# Desulfoferrodoxin and a 63-Residue Minibinder: A Study in Molecular Recognition

The target is desulfoferrodoxin from Oscillospiraceae.

Target sequence: MRQTKESLQFLTSDQCPGFAIVPWGLDAPLMCCGQQLQKLVPGQVDAAVEKHQPVVLRQDDTVTVEVGQNHHPMGEEHLIDWVFLQTDCGGHYHLLTAQSQPVCQFVLAPGESPVAVYAHCNLHGLWRQDI

Starting binder sequence: QYELRLDGKPAVVLRFRDAKGEVRPAILVLRLDKNELATGRFRVVKDEKGEPAIDLETTVTPQ

The two are predicted to dock like this:
């Protein structure tokens, strides 16, 4: 199977403290802590788009992301917990906290091109904005 | 346990061999402290044997 950037997967479980980034995907289930990790699918959870759809602005080598047009609440039980920038050579991630705003900036390396932004809500799943 | 020499929260680079014998790299990002901001950036590169690998750099940002 030929691997492409379109095969990017994010895998999670509520039993493991974290998530996996798999740039070229996996062809079989991945087990962690006795549980099969679940693939996050962008837009699978029906929730407020204006609070979850990432808004992306690029100025020179800086990509600024706000989640969303109306900032998502940030609390210990409900937050945007991470944001990922997919690029043509890899990616960047920010882990956010309940004390942060749902905003982050990424600095591109020379020659690095942005592809898409993903934002994850701990209750409402994964959201994607193509660049 | 292998760990990249990272400054900050643990992120583990993994490699899986698929059914066709091709390597698929991955990063396991661990959130061990809900109150610490952390960042990472990576590129997919080739290792010394020409197989895919992840070159990962991380930073922890104080609250």
């Amino acid at each position: 199977m030929r691997q492409t950037k379109e095969s990017l997967q994010f895998l999670t479980s509520d039993q493991c403290p974290g998530f996996a980034i798999v740039p070229w995907g996996l062809d079989a289930p991945l087990m962690c802590c006795g549980q099969q990790l679940q693939k996050l699918v962008p837009g699978q959870v029906d929730a407020a788009v204006e609070k979850h759809q990432p808004v992306v602005l690029r100025q020179d080598d800086t990509v600024t992301v706000e989640v969303g047009q109306n900032h998502h609440p940030m609390g210990e039980e409900h937050l945007i917990d991470w944001v990922f920038l997919q690029t043509d050579c890899g990616g960047h991630y920010h882990l956010l906290t309940a004390q942060s705003q749902p905003v982050c900036q990424f600095v591109l390396a020379p020659g690095e091109s942005p592809v898409a932004v993903y934002a994850h809500c701990n209750l409402h799943g994964l959201w994607r904005q193509d660049i | 346990q292998y760990e990249l020499r990272l400054d900050g929260k643990p992120a583990v680079v993994l490699r899986f061999r698929d059914a066709k014998g091709e390597v698929r790299p991955a990063i396991l990002v661990l959130r061990l402290d809900k109150n610490e901001l952390a960042t990472g950036r990576f590129r997919v590169v080739k290792d010394e044997k020409g197989e895919p690998a992840i070159d990962l750099e991380t930073t922890v940002t104080p609250q």

Both the structures and the binding outcomes described here were computed from modeled complexes of target and binder; none was measured.

## 1. A19S/E22N/R24H/A38P

The first variant changed four binder residues. Ala19, in a loop, made a backbone hydrogen bond to the target's Asp27. Glu22, on strand 2, had no steady contact. Arg24, on the same strand, hydrogen-bonded to the backbone of the target's Trp24 and Gly25 and lay against Leu26. Ala38, on strand 3, paired with Leu95 through its backbone.

The variant was scored against the working design, and its binding was predicted to be worse, so the swaps were dropped. Ser19 lost the bond to Asp27, and His24 kept Gly25 and Leu26 but not the bond to Trp24. Pro38 held its contacts. The lost hydrogen bonds probably contributed, though four swaps together cannot be separated.

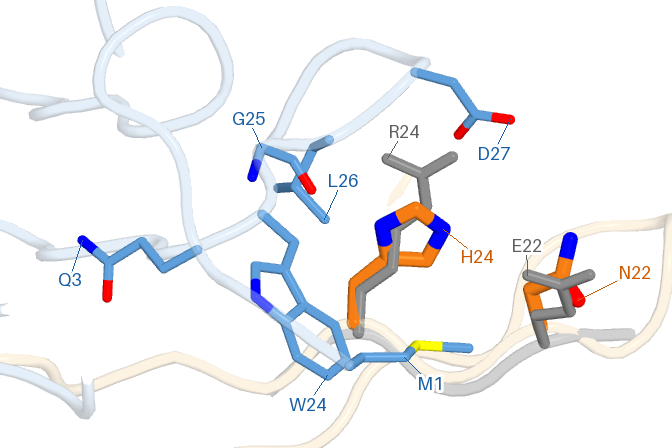
R24H and E22N beside the target's Trp24, Gly25, Leu26 and Asp27, with the old side chains in gray, the new ones in orange and the target in blue. Here and below, any dashes link polar atoms that lie close in one sampled model; some don't hold up in repeat predictions, and the text doesn't count them.

## 2. V23L/R24W/L28V/F42L

Three of these swaps fell on strand 2: Val23, which only grazed the target's Trp24; Arg24, with the contacts described above; and Leu28, lightly touching Phe19 and Ala20. The fourth replaced Phe42 on strand 3, whose ring met Ile21, Pro23, Phe84, Gly90 and Gly91.

The modeled complex suggested looser binding than in the working design, which stayed unchanged. Trp24 of the binder found no steady partner, and Leu42 kept only Ile21 and Gly90 besides its backbone pairing with Gly91. Val28 gained a backbone bond to Ile21. A likely factor is that leucine, smaller than phenylalanine and not aromatic, covered less of the target.

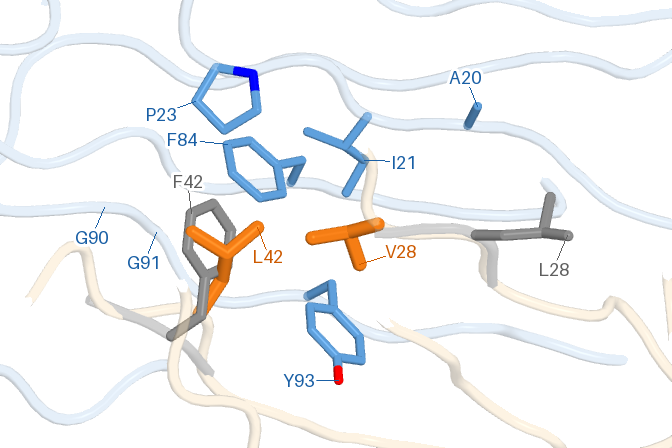
F42L and L28V, with the target's Ile21, Pro23, Phe84, Gly90 and Gly91 among the residues drawn.

## 3. V23F/A38Y/F42L/P52L

Val23, Ala38 and Phe42 were swapped again, now to Phe, Tyr and Leu. Pro52, on strand 4, joined them; it rested on the target's Trp24.

This variant was predicted to bind the target far less tightly than the working design, and it was set aside. Phe23 made no steady contact, while Tyr38 and Leu52 simply repeated the contacts of the residues they replaced. Leu42 touched Gly90 and kept its backbone pairing with Gly91, but lost its other neighbors. The shrunken contact at position 42 may explain part of the fall; the contacts do not account for its size.

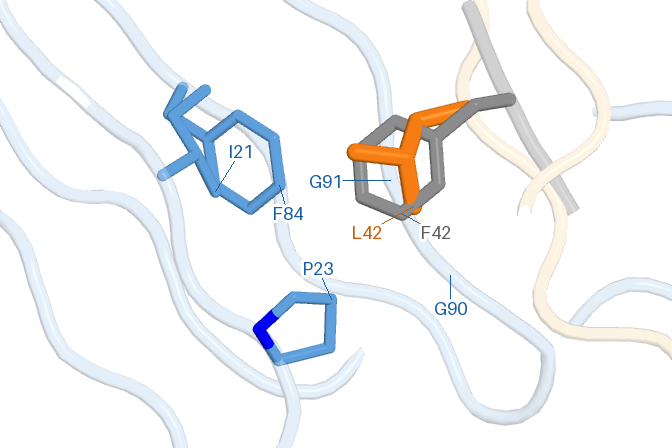
F42L beside the target's Ile21, Pro23, Phe84, Gly90 and Gly91.

## 4. V29L/G40S

Val29 sat mid-strand 2, pairing with the target's Phe19 through its backbone and touching Phe19, Tyr93 and Leu95 with its side chain. Gly40, on strand 3, paired with Tyr93 by backbone alone.

The variant's engagement with the target was predicted to fade sharply, and the working design stood. Leu29 lost Leu95, whereas Ser40 actually gained a side-chain hydrogen bond to Tyr93. Nearby, the unedited Arg31 lost its hydrogen bonds to Pro17, Asp81 and Leu96. Added bulk at one or both positions may have disturbed this closely paired region, but the two swaps cannot be told apart.

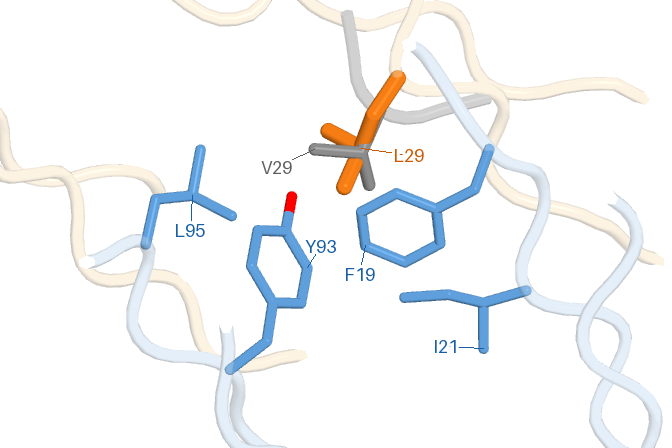
V29L beside the target's Phe19, Ile21, Tyr93 and Leu95.

## 5. A38S/F42G

Both swaps lay on strand 3. Ala38 paired with the target's Leu95 and rested on it; Phe42 filled the contact with Ile21, Pro23, Phe84, Gly90 and Gly91.

With A38S/F42G in the binder, predicted binding went down by a wide margin, and neither swap was kept. The model did not settle on a trustworthy placement for this variant, so its new contacts cannot be read. Glycine has no side chain with which to replace the phenylalanine ring, a plausible reason for the drop, though A38S may have added to it.

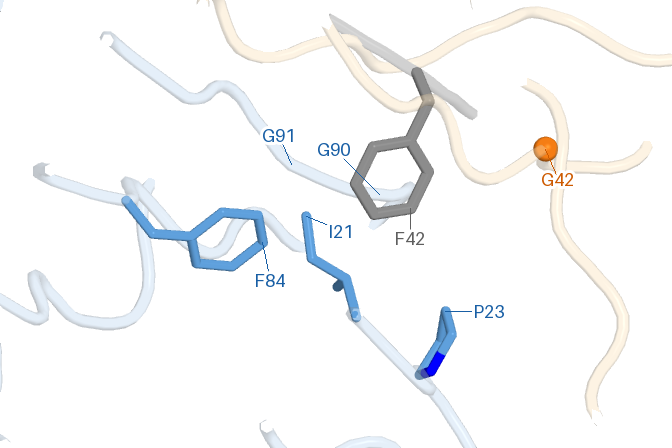
F42G, with the variant laid onto the earlier design's pose, near the target's Ile21, Pro23, Phe84, Gly90 and Gly91.

## 6. F16I/R43H

Phe16, on strand 1, lay against the target's Leu26 and Leu30. Arg43, on strand 3, rested on Cys89.

Scored against the working design, this variant's binding was predicted to be worse, so both original residues stayed. Ile16 still met Leu26 and Leu30, and His43 still met Cys89. The visible losses were elsewhere: Ala19's backbone bond to Asp27 and Val44's contact with Pro23. The direct contacts therefore offer no clear reason for the decline.

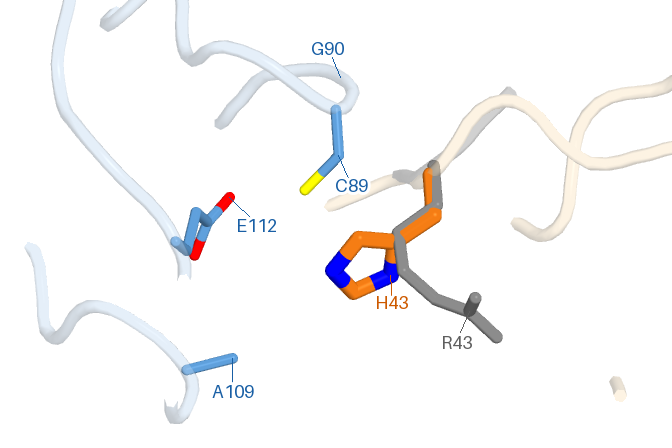
R43H near the target's Cys89 and Gly90, with Ala109 and Glu112 also drawn.

## 7. A19I/R31N/L32I/E36Q

Ala19 again made its backbone bond to the target's Asp27. Arg31, in a loop, paired with Pro17 through its backbone, hydrogen-bonded to the backbone of Asp81 and Leu96 with its side chain, and lay along Leu95. Its neighbor Leu32 had no steady contact, and Glu36, on strand 3, only grazed Thr97.

The modeled complex suggested that these swaps loosened binding relative to the working design, which was retained. Ile19 lost the Asp27 bond. Asn31 kept only faint contacts, although Ile32 gained a pairing with Pro17 and touched Gly18 and Phe19. Gln36 changed little. Asparagine's shorter, uncharged side chain probably replaced arginine poorly.

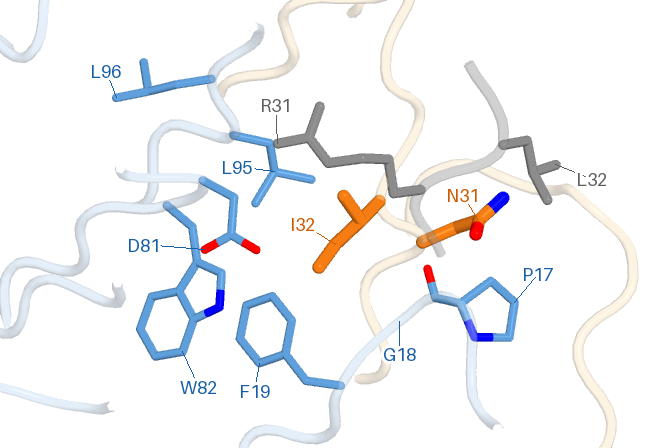
R31N and L32I near the target's Pro17, Gly18, Phe19, Asp81, Leu95 and Leu96.

## 8. F16L/V29L/R41V/Q63I

Phe16 covered the target's Leu26 and Leu30, and Val29 covered Phe19, Tyr93 and Leu95. Arg41, on strand 3, lay on His92. Gln63, in the last loop, touched Thr97 and hydrogen-bonded to it.

This variant was predicted to bind less tightly than the working design, and none of its swaps was carried forward. Leu16 and Val41 kept their predecessors' contacts. Leu29 traded Leu95 for Ile21, and Ile63 reached Gln99 but gave up the hydrogen bond, as a purely hydrophobic side chain must. That loss may have mattered, as may Arg31's lost bonds to Pro17 and Asp81.

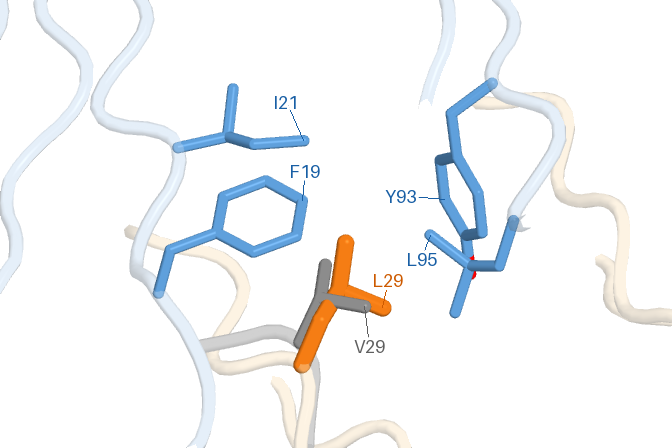
V29L beside the target's Phe19, Ile21, Tyr93 and Leu95.

## 9. P25F/A38Q

Pro25, on strand 2, rested on the target's Trp24. Ala38 paired with Leu95 and touched it.

The variant's engagement with the target was predicted to intensify, and it became the new working design. Phe25 met Pro23 as well as Trp24. Gln38 kept the backbone pairing and the contact with Leu95 while extending to Tyr93. Larger side chains at both positions probably covered more of the target, but the swaps were not tested separately.

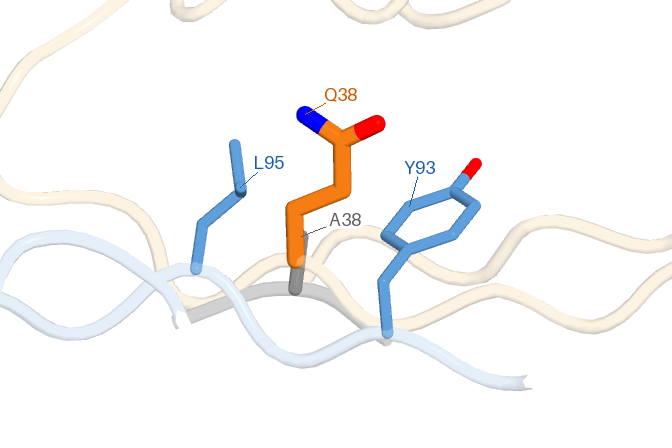
A38Q beside the target's Tyr93 and Leu95.

## 10. V23I/G40F

In the updated working design, Val23 made a backbone hydrogen bond to the target's Trp24. Gly40 still paired with Tyr93 by backbone.

With V23I/G40F in place, predicted binding went down steeply, and the variant was discarded. Ile23 lost its bond to Trp24. Phe40 kept the pairing and added contacts with Ile21 and Tyr93, while Phe25 lost Pro23 and Val29 lost Leu95. New contacts clearly did not guarantee a gain; the bulk of phenylalanine where there had been no side chain may have displaced its neighbors.

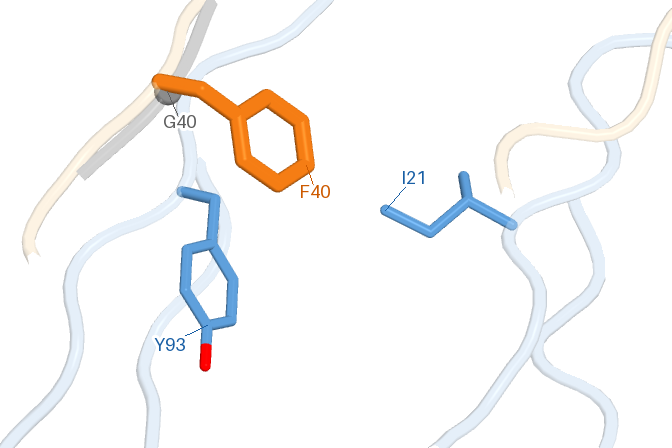
G40F beside the target's Ile21 and Tyr93.

## 11. F16M/D18N/T39V/V44F

Phe16 met the target's Leu26 and Leu30. Asp18, on strand 1, sat against Asp27, negative charge facing negative charge. Thr39, on strand 3, rested on His94, and Val44, farther along that strand, touched Trp24 while pairing with Cys89.

Scored against the working design, this variant's binding was predicted to be better, so all four swaps were carried forward. Phe44 now reached Gln3, Pro23, Trp24, Cys89 and Gly90. Asn18 stayed beside Asp27 without the charge clash, Val39 kept His94, and Met16 kept only Leu26. The broader aromatic contact and the relieved repulsion are both plausible causes, but neither was isolated.

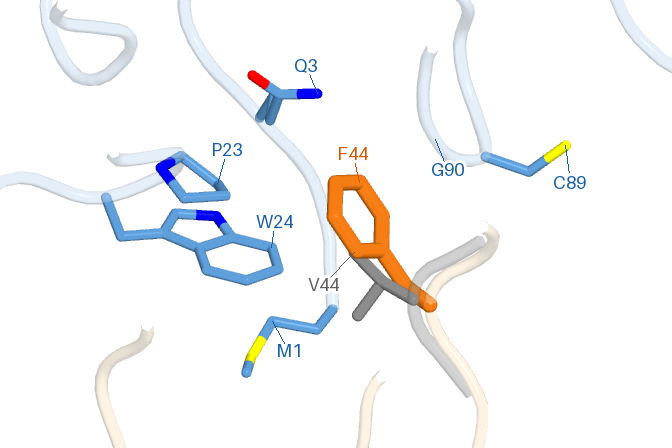
V44F near the target's Gln3, Pro23, Trp24, Cys89 and Gly90.

## 12. A11M/R43Q

Ala11, on strand 1, grazed the target's Tyr93. Arg43 brushed Cys89 and Gly90.

The modeled complex suggested essentially unchanged binding, and the working design was left as it was. Met11 settled more firmly on Tyr93, and Gln43 on Cys89. Elsewhere, Leu37 lost Thr97 and Pro52 lost Met1, so modest gains and losses may have canceled out.

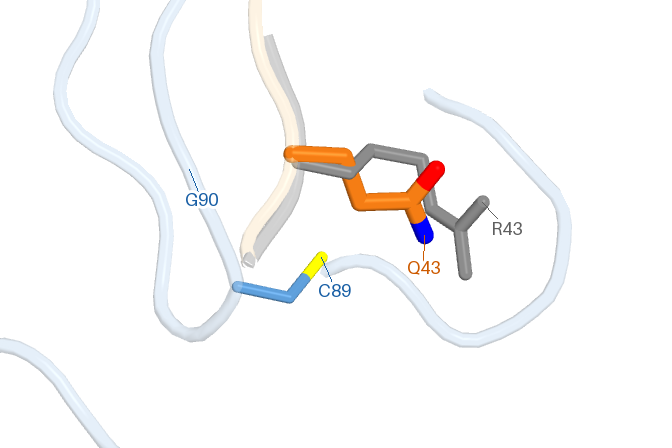
R43Q beside the target's Cys89 and Gly90.

## 13. L28F/R31Y

Leu28 rested on the target's Ala20. Arg31 kept its pairing with Pro17, its hydrogen bonds to the backbone of Asp81 and Leu96, and its contact with Leu95.

This variant was predicted to bind about as tightly as the working design, which was not replaced. Phe28 spread across Cys16 to Ala20. Tyr31 kept the Pro17 pairing, touched Gly18, Phe19 and Trp82, and hydrogen-bonded to Trp82. These aromatic contacts probably offset the loss of arginine's bonds.

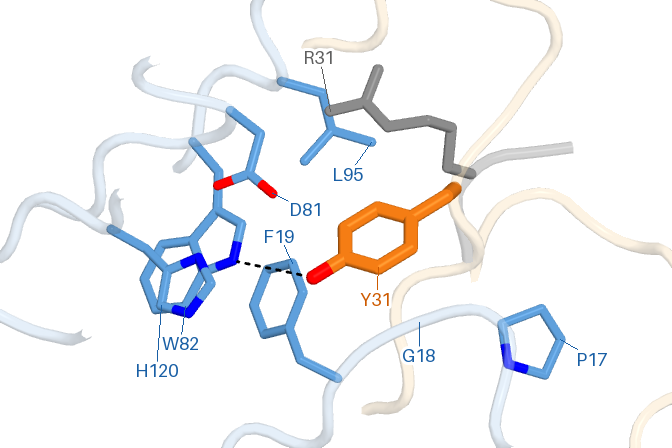
R31Y near the target's Pro17, Gly18, Phe19, Trp82 and Leu95.

## 14. I27M/L28E/R31H/F44W

Ile27, on strand 2, paired with the target's Ile21 by backbone. Leu28 touched Ala20, Arg31 made the bonds just described, and Phe44 spanned Gln3, Pro23, Trp24, Cys89 and Gly90.

The variant's engagement with the target was predicted to fade, and the swaps were rejected. Met27 kept its pairing and added side-chain contacts. Glu28 merely grazed Phe19, His31 retained only Leu95, and Trp44 lost Pro23. Placing a charged glutamate in a hydrophobic contact and losing arginine's hydrogen bonds are the likeliest costs.

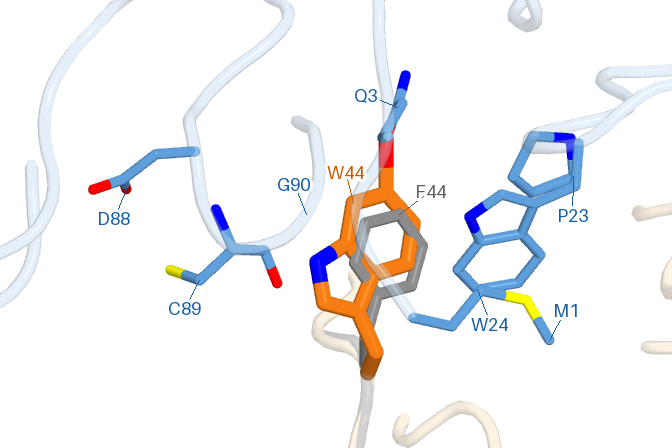
F44W near the target's Gln3, Pro23, Trp24, Cys89 and Gly90.

## 15. N18I/I27V/R31L/Q38N

Asn18 lay against the target's Asp27, and Ile27 paired with Ile21. Arg31 held Pro17, Asp81, Leu95 and Leu96, while Gln38 touched Tyr93 and Leu95.

With these four swaps, predicted binding went down, and the working design remained. Ile18 lost Asp27, Val27 exchanged its pairing for a contact with Val22, Leu31 kept only Pro17, and Asn38 lost Tyr93. Leucine cannot supply arginine's side-chain hydrogen bonds, a probable part of the decline.

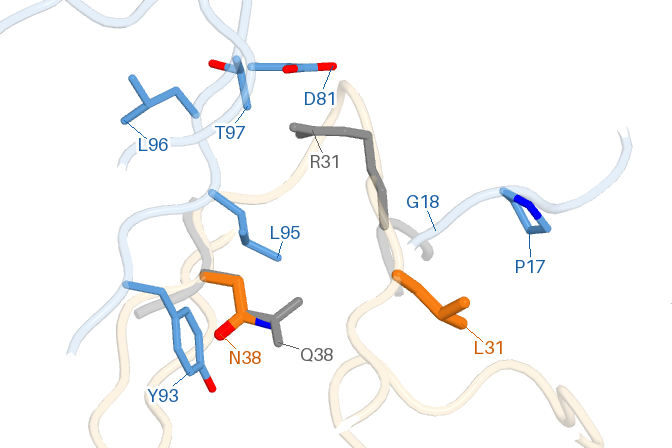
R31L and Q38N near the target's Pro17, Asp81, Tyr93, Leu95 and Leu96.

## 16. E3V/L56Y

Glu3, in the first loop, lightly touched the target's Leu30, Met31, Cys33 and Gly34. Leu56, on strand 4, grazed Tyr93.

Scored against the working design, the variant's binding was predicted to be equivalent, so no change was made. Val3 only grazed Met31, while Tyr56 gained a firm contact and a hydrogen bond with Tyr93. Phe25 lost Trp24, which may have offset that gain.

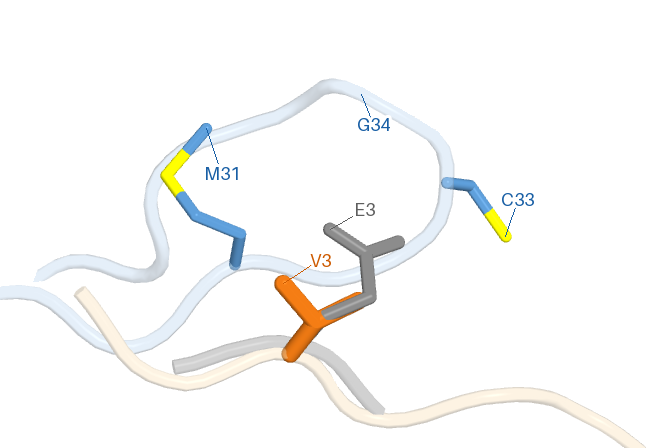
E3V near the target's Met31, Cys33 and Gly34.

## The best design and its lessons

The best design overall was the variant from section 11, which also carried the swaps from section 9. It was predicted to bind far better than the starting design.

Best binder sequence: QYELRLDGKPAVVLRMRNAKGEVRFAILVLRLDKNELQVGRFRFVKDEKGEPAIDLETTVTPQ

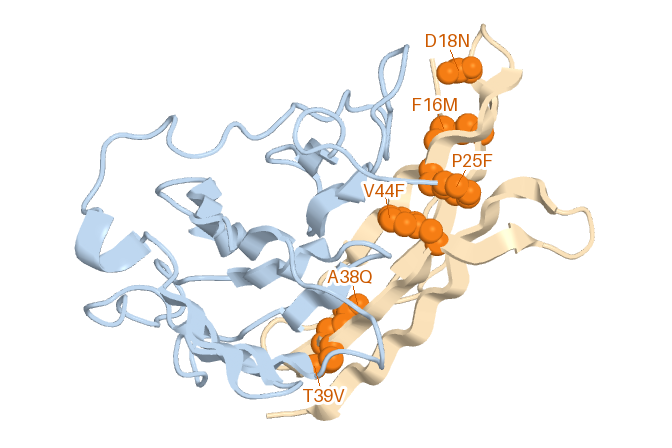
The whole complex, with the target in pale blue, the binder in pale orange and the side chains that differ from the start as orange spheres.

The predictions favor a binder whose strands 2 and 3 pair with the target's backbone at Phe19, Ile21, Cys89, Gly91, Tyr93 and Leu95. Aromatic side chains suit the surface around Pro23, Trp24 and Gly90: Phe at positions 25, 42 and 44. Leu or Gly at 42, and Trp at 44, accompanied declines.

Val29 and Gly40 are best left alone, since every variant that enlarged either one fell. Position 38 favored Gln; Pro, Tyr, Ser and Asn all appeared in weaker variants. Arg31 is worth keeping for its hydrogen bonds, although Tyr held level alongside L28F. Beside the target's Asp27, a neutral polar Asn looks preferable to a negative charge or a greasy Ile.

Positions 3, 11 and 56 tolerated the changes tried. Every variant combined at least two swaps, so these lessons describe consistent associations, not proven individual effects.